User: The target is a PAS domain-containing protein from a Candidatus Lokiarchaeota archaeon.

Target sequence: MGKNNINIEFFRGIIESIPAEIVIIDNNHKILLANKFAREKYSNSSPQLREGNSIFACHKNEKSHQIIQNAYDEIKKGKDRVYIYNSDETGKPAYLIAVRDSERNILGYYEWFE

Starting nanobody, numbered sequentially along the chain: QVQLQESGGGLVQAGGSLRLSCTYSGQISSIYAMGWFRQAPGKERETVATINGGGTYTQYADAVKGRFTISRDNAKDTVYLEMNSLKPEDTAVYYCASIEGGPLRKPYKNWGQGTQVTVSS

Backbone model:
């Protein structure tokens, strides 16, 4: 019953409704989408959330760029989840999570907070 | 550079209430969250409460849940901590902090000077 009604709009709705920050990045390190929770979380500093923007386009020299690049390299080596740093809000770990197709090709990645 | 100024601290009897305020200014475009932290003598600074930019998500330390409320007024660039049912163990210097960063960026905090809260029996 629900299986026959699953389409792209339904998947968009799932991602949009998750009560956690989801920002999906492509293999060129550009933002593909940010869900509702993410857009609300960063509303005062949202310019970096626009689709098509590079996550590395910040003018500040950020150690985060190297941390993310290193984690993406581990994803390319086959890892599905790579620790990056702890959340300032909870103190708990954040991870880079690979997005793969059924043949395990990398489609992109996103950040996940425990 | 972000500048933070706490106010509203003082001496209050146990069971009483107090409202802390924190006004922030300067280069605030990278701030995505604000928080209250506290440090009692001889102890490490600990998180009390945090609030996101839109005011839609808050977190509280277990010790203050149900007694303290964090809120913000973005038109005044001010964050509040309403403290009710105060206990002597709430005695500490309370610090406001801004949390900067963004998606896929390691965040960092900027600290205010602190305001003393003393709860007497």
């Amino acid at each position: 019953m629900g299986k026959n009604n699953i389409n792209i709009e339904f998947f968009r709705g799932i991602i949009e409704s998750i009560p956690a920050e989801i920002v999906i990045i492509d293999n060129n390190h550009k933002i593909l989408l940010a869900n509702k929770f993410a857009r609300e979380k960063y509303s005062n500093s949202s310019p970096q959330l626009r689709e098509g923007n590079s996550i590395f386009a910040c003018h500040k020299n950020e150690k985060s760029h190297q941390i993310i690049q290193n984690a993406y390299d581990e994803i390319k080596k086959g890892k599905d989840r790579v620790y990056i740093y702890n959340s300032d809000e909870t103190g708990k770990p954040a991870y880079l999570i690979a997005v793969r197709d059924s043949e395990r090709n990398i489609l992109g990645y996103y950040e996940w907070f425990e | 550079q972000v500048q933070l100024q706490e106010s509203g601290g003082g001496l209050v009897q146990a069971g009483g209430s107090l409202r802390l305020s924190c006004t922030y200014s300067g280069q605030i475009s990278s701030i995505y969250a604000m928080g209250w932290f506290r440090q009692a003598p001889g102890k490490e600074r600990e998180t009390v409460a945090t609030i996101n930019g839109g005011g839609t998500y808050t977190q509280y330390a277990d010790a203050v849940k149900g007694r303290f409320t964090i809120s913000r007024d973005n038109a005044k660039d001010t964050v509040y901590l309403e403290m009710n049912s105060l206990k002597p163990e709430d005695t500490a210097v309370y610090y406001c902090a801004s949390i900067e960063g963004g998606p896929l960026r390691k965040p960092y905090k900027n600290w205010g000077q602190g305001t003393q809260v003393t709860v007497s029996s």

Advisor: All structures and binding effects discussed here are computed predictions rather than experimental measurements.

User: What do the binder substitutions Gln59→Val, Pro103→Ser and Pro107→Leu do in the first trial?

Advisor: Computed binding goes down sharply. In the starting binder's CDR3 loop, Pro103 rests against target Val23, Tyr42 and Leu49, and Pro107 against target Asp88, while Gln59 in CDR2 only grazes the surface. The variant has no reliable predicted placement. Polar serine plausibly suits Pro103's hydrophobic patch poorly, but its effect is not isolated.

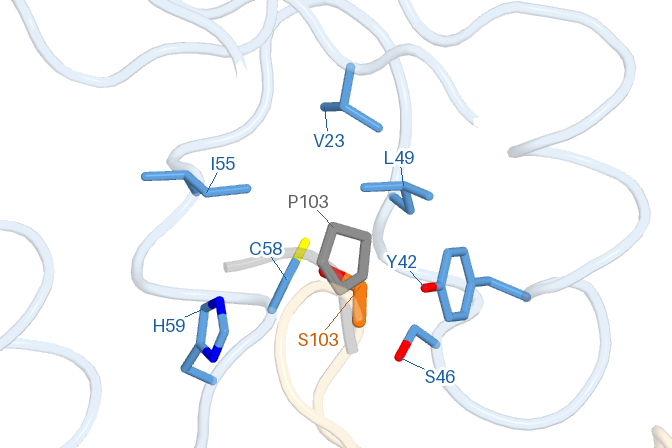
Pro103→Ser, with the old side chain gray, the new one orange, and target residues including Val23, Tyr42 and Leu49 blue. In every panel, a dashed line is a polar contact in that particular model; the description keeps to bonds found in a majority of the models.

User: What about Lys106→Asp alone?

Advisor: It is predicted to bind worse than the starting design, which remains the incumbent. Lys106 in CDR3 lies against target Tyr85, and its backbone hydrogen-bonds to target Ser64. Shorter, negative aspartate may fit less well in this setting, though the new complex is too uncertain to tell.

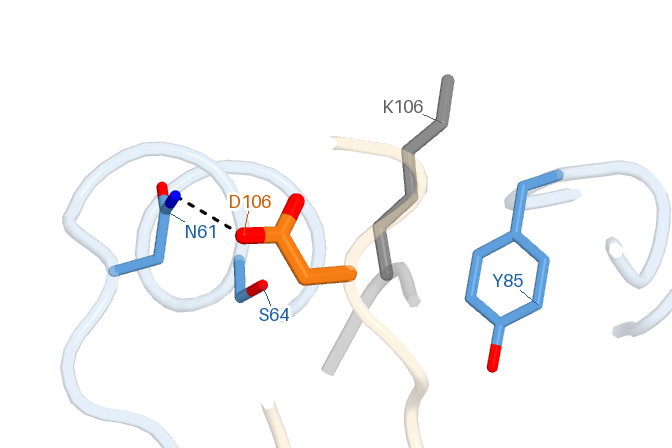
Lys106→Asp near target Asn61, Ser64 and Tyr85.

User: And Tyr32→Arg, Ile99→Phe and Gly102→Ala?

Advisor: Together they are expected to reduce affinity. Tyr32 in CDR1 sits against target Lys41 and Tyr42, whereas Ile99 and Gly102 in CDR3 make little or no contact. Arginine could be repelled by that lysine, but no dependable structure supports this.

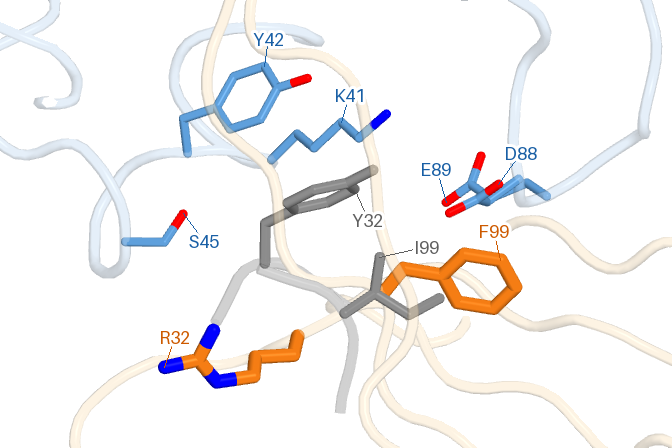
Tyr32→Arg and Ile99→Phe with target Lys41, Tyr42, Asp88 and Glu89.

User: How does Gly54→Ile with Lys106→Asp fare?

Advisor: This variant is expected to be a weaker binder. Gly54 in CDR2 only brushes target Ser43, and the new arrangement is unresolved. Adding isoleucine does not rescue the aspartate substitution.

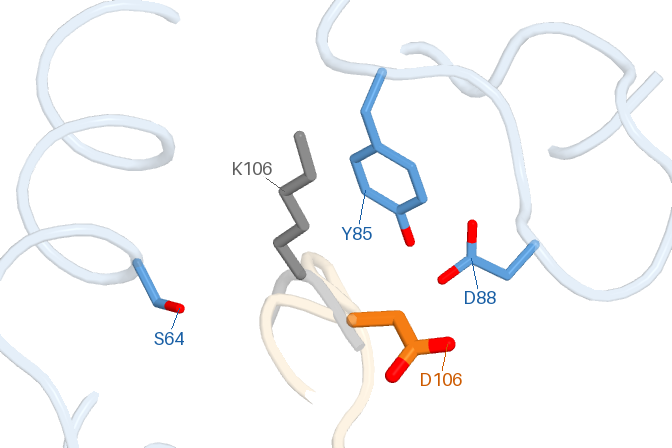
Lys106→Asp beside target Ser64, Tyr85 and Asp88.

User: What follows from Asn52→Ser, Leu104→Gly and Lys109→Arg?

Advisor: The design is predicted to bind far worse. Leu104 in CDR3 nestles among target Ile25, Ile55, Ile68 and Tyr109, with a backbone hydrogen bond to target Glu111. Binder Lys109 forms a salt bridge with target Asp88, while Asn52 in CDR2 is peripheral. The variant cannot be placed reliably. Glycine would presumably empty the hydrophobic pocket, although the other substitutions may contribute.

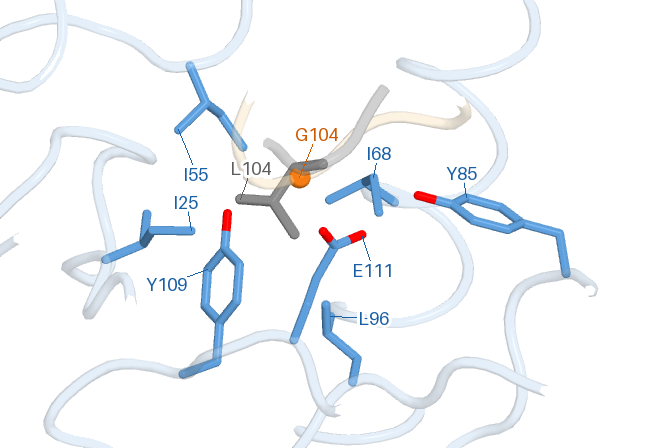
Leu104→Gly among target Ile25, Ile55, Ile68, Tyr109 and Glu111.

User: And Gly101→Leu with Pro103→Leu?

Advisor: Computed binding goes down, and no clear binding mode emerges. Gly101 in CDR3 skims target Ser45 and Gln48, while Pro103 occupies the hydrophobic patch. Leucine preserves hydrophobicity at 103, so crowding or an altered loop shape may be responsible.

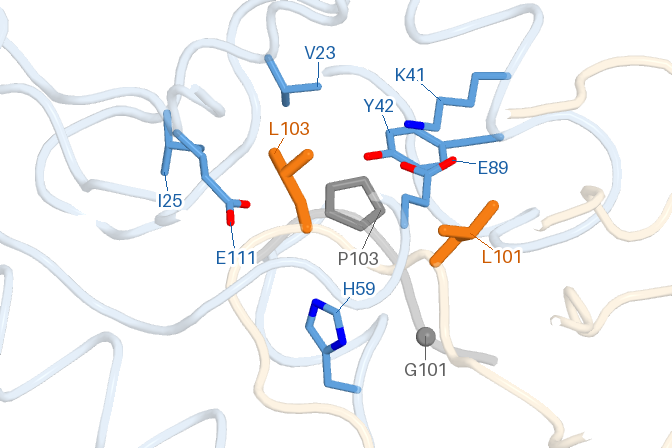
Gly101→Leu and Pro103→Leu with target Val23, Lys41, Tyr42 and His59.

User: What does Ala33→Ile do?

Advisor: Predicted binding is essentially unchanged, so the starting design stays. Ala33 in CDR1 scarcely reaches target Glu89. Isoleucine also approaches target Lys41 but settles firmly against neither.

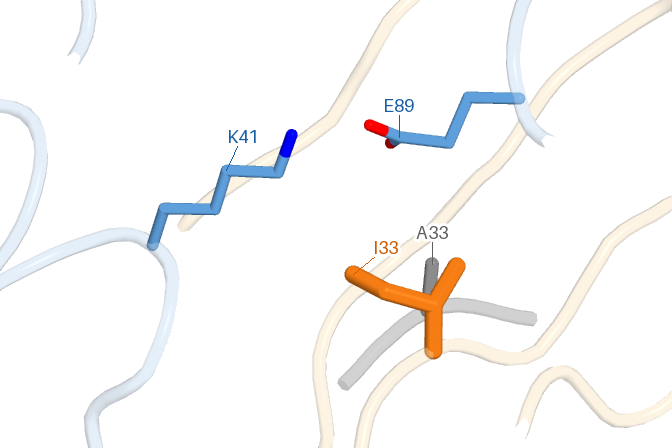
Ala33→Ile near target Lys41 and Glu89.

User: How about Ile99→Val and Gly102→His?

Advisor: The pair is expected to reduce affinity. Binder Ile99 has no consistent contact, and Gly102 lightly touches target Tyr42 and Gln48. With the new geometry uncertain, one can only infer that this stretch of CDR3 may need glycine's small size or flexibility.

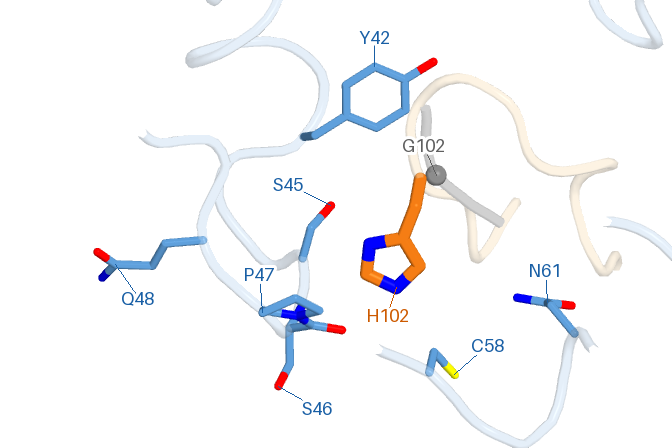
Gly102→His with target Tyr42, Ser45, Gln48 and Cys58.

User: What happens with Tyr57→Leu and Arg105→Ala?

Advisor: The design is predicted to bind far better and becomes the incumbent. In CDR2, Tyr57 meets only target Phe37, whereas leucine also lies against target Glu40 and Lys41. In CDR3, Ala105 keeps the backbone hydrogen bond to target Tyr85 and adds packing against target His59.

Binder Gly53 and Thr56 gain hydrogen bonds to target Asn44 and Glu40, respectively, although binder Pro103 and Pro107 lose some packing. Smaller side chains may let the loops seat more closely, but neither substitution can be credited alone.

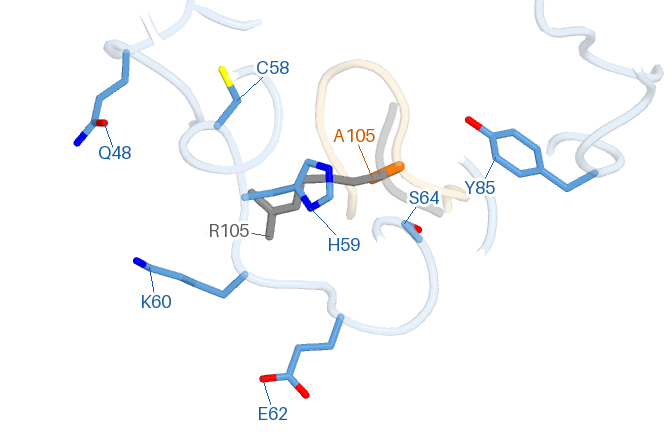
Arg105→Ala near target His59, Ser64 and Tyr85.

User: From there, what about Leu57→Tyr with Tyr108→Asp?

Advisor: Computed binding goes down. The restored tyrosine keeps target Phe37 but loses Glu40 and Lys41, and binder Asn52 and Gly53 lose hydrogen bonds nearby. In CDR3, Tyr108 grazes target Asn61 and Asp88, and aspartate grazes only the former. This suggests leucine matters at 57, without isolating it.

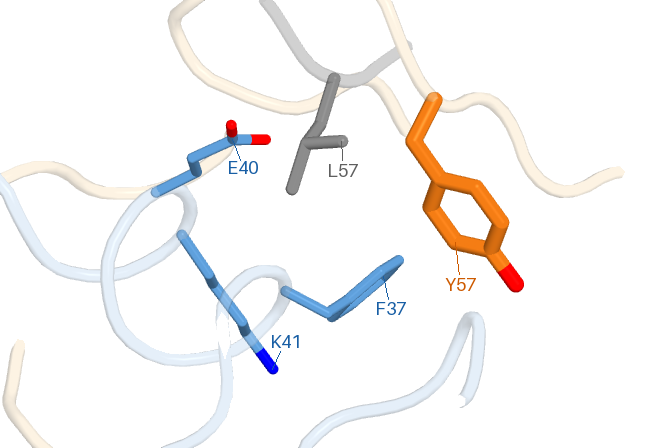
Leu57→Tyr against target Phe37, Glu40 and Lys41.

User: And Gly53→Trp, Lys106→Asp and Tyr108→Asp?

Advisor: These are expected to enhance affinity, and all are carried forward. Trp53 in CDR2 rests on target Asn44, replacing glycine's backbone hydrogen bond, and the backbones of binder Ile28 and Ile31 now bond to that asparagine. Asp106 stays against target Tyr85 but loses the bond to target Ser64, while Asp108 gains one to target Asn61.

Both aspartate substitutions appear earlier in designs predicted to be weaker, so either their effects depend on context or tryptophan outweighs their cost.

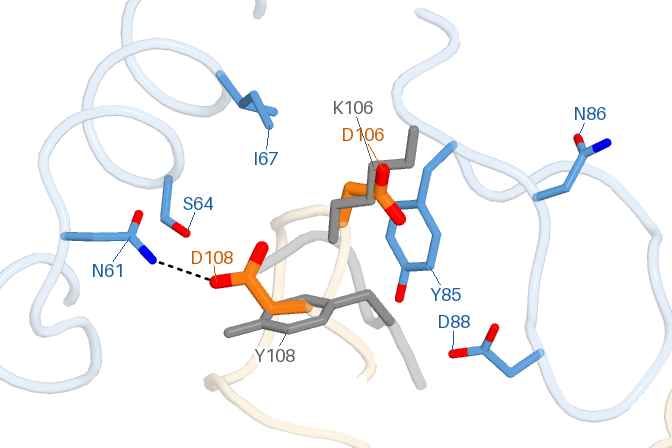
Lys106→Asp and Tyr108→Asp with target Asn61, Ser64 and Tyr85.

User: What comes of Tyr32→Arg, Thr56→Ser and Leu104→Thr?

Advisor: The variant is predicted to bind worse than the incumbent. Arg32 forms a salt bridge with target Glu89, but trades packing against target Lys41 for a close approach of like charges. Ser56 loses a faint contact with target Glu40. Thr104 hydrogen-bonds to target His59, Ser64 and Tyr85 instead of filling leucine's pocket. The new polar contacts may not repay the lost hydrophobic burial.

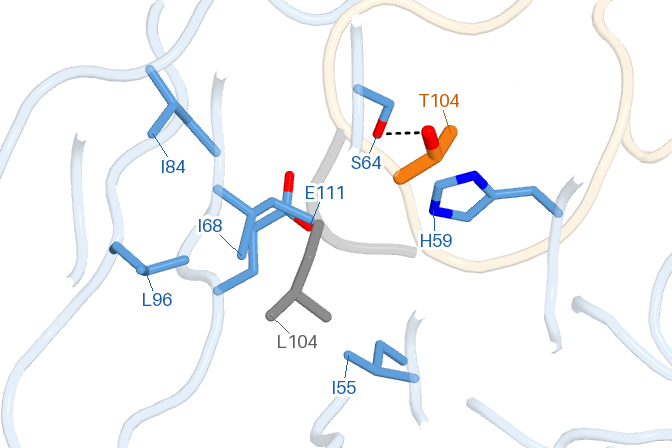
Leu104→Thr among target Ile55, His59, Ser64 and Ile68.

User: How do Gly101→Tyr and Gly102→Phe fare?

Advisor: Computed binding drops steeply, with no trustworthy placement. In the incumbent, Gly101's backbone hydrogen-bonds to target Ser45, and Gly102 passes close to target Tyr42, Ser46, Cys58 and His59. Aromatic rings probably crowd this passage or distort the loop.

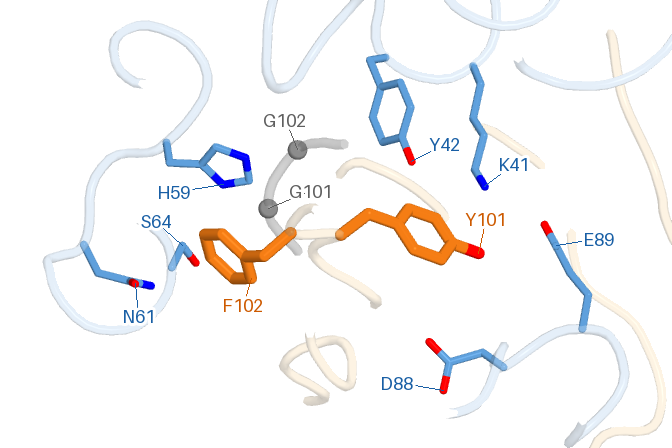
Gly101→Tyr and Gly102→Phe laid onto the earlier design's pose, with target Lys41, Tyr42 and His59.

User: What about Ala33→Leu?

Advisor: This is expected to be a stronger binder, and it becomes the incumbent. Alanine makes no consistent contact here, whereas leucine lies against target Lys41 and Glu89, plausibly along their hydrocarbon stems. Binder Tyr32 also gains packing with target Ser45. Leucine branches farther from the backbone than isoleucine, which may explain their different outcomes, though the surrounding designs also differ.

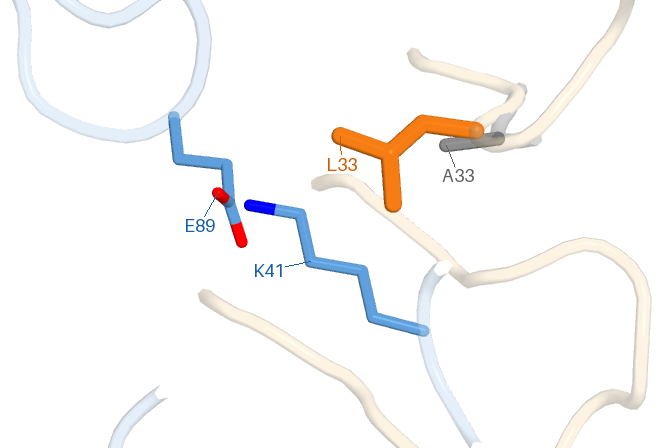
Ala33→Leu with target Lys41 and Glu89.

User: And Gly101→Gln, Asp106→Gln and Pro107→His?

Advisor: They are expected to reduce affinity greatly. Gln101 keeps the bond to target Ser45 and adds packing against target Lys41 and Tyr42, while Gln106 regains the backbone bond to target Ser64. However, His107 loosens proline's contact with target Tyr85, and binder Ile28 and Ile31 lose their bonds to target Asn44. A shift in CDR1 may outweigh the local gains.

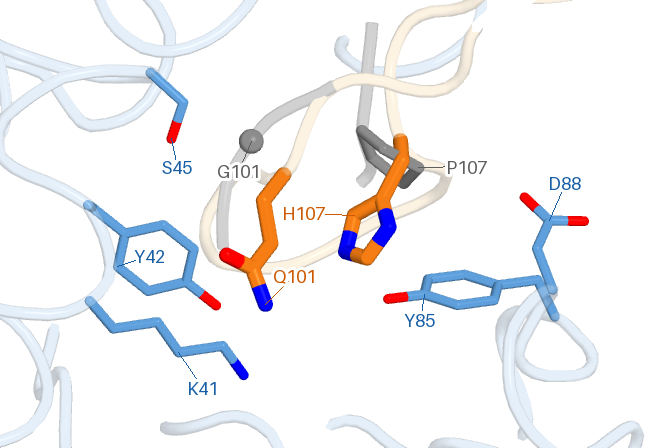
Gly101→Gln and Pro107→His, with the old binder laid onto the new pose, near target Lys41, Tyr42, Ser45 and Tyr85.

User: What do Ile31→Thr, Gly101→Asn and Pro107→Ile do?

Advisor: The result is predicted to bind much worse. Thr31 in CDR1 hydrogen-bonds to target Ser45 instead of Asn44. Asn101 keeps its backbone bond, and Ile107 reaches target Ile67 as well as Tyr85. These contacts hardly explain so large a drop, but CDR1 again seems disturbed: Ile28 loses its bond to target Asn44, and Tyr32 loses packing against target Tyr42 and Ser45.

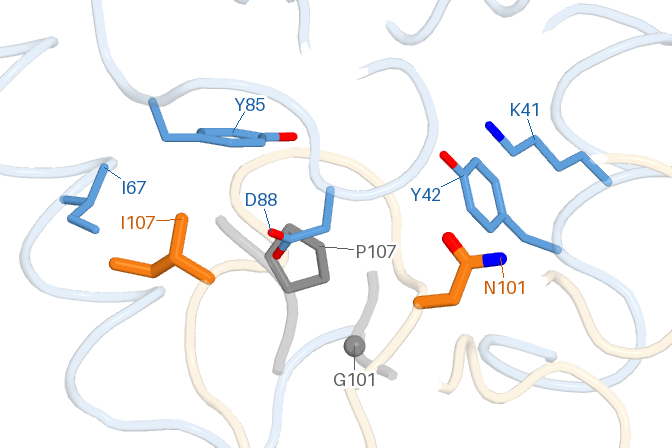
Gly101→Asn and Pro107→Ile with target Lys41, Tyr42, Ile67 and Tyr85.

User: Which design is best overall?

Advisor: The incumbent carrying Ala33→Leu, Gly53→Trp, Tyr57→Leu, Arg105→Ala, Lys106→Asp and Tyr108→Asp is predicted to bind far better than the start, with a confidently modelled interface.

Final sequence: QVQLQESGGGLVQAGGSLRLSCTYSGQISSIYLMGWFRQAPGKERETVATINWGGTLTQYADAVKGRFTISRDNAKDTVYLEMNSLKPEDTAVYYCASIEGGPLADPDKNWGQGTQVTVSS

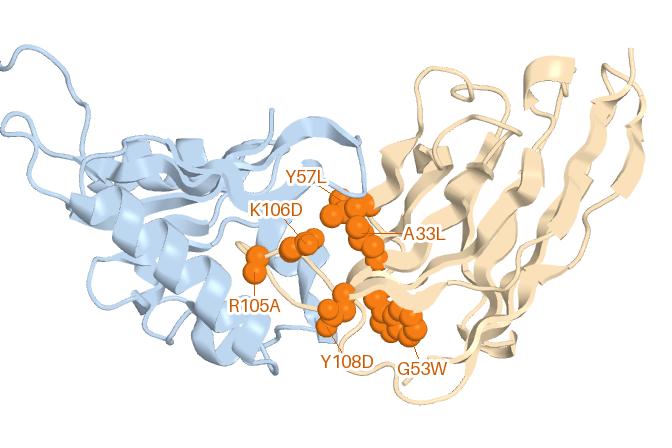
The final complex, with the target pale blue, the binder pale orange and side chains that differ from the start as orange spheres.

User: What does this target want from a binder?

Advisor: The predictions favor a hydrophobic CDR3 anchor: Pro103 against target Val23, Tyr42 and Leu49, and Leu104 in the pocket lined by target Ile55, Ile68, Leu96 and Tyr109. Around it, the best design has a small Ala105, Pro107 against target Tyr85, polar Asp108 bonding to target Asn61, and positive Lys109 paired with target Asp88.

They also favor nonpolar and aromatic side chains from CDR1 and CDR2 along the target's helical stretch from Phe37 to Ser45. Binder Tyr32, Leu33, Trp53 and Leu57 supply these, supported by CDR1 backbone bonds to target Asn44. Among the retained substitutions, only Leu33 has a predicted benefit shown on its own.

The predictions disfavor designs that enlarge binder Gly101 or Gly102, replace Pro103 or Pro107, shrink Leu104, or put arginine at 32 beside target Lys41, although each of these warnings rests on combined substitutions.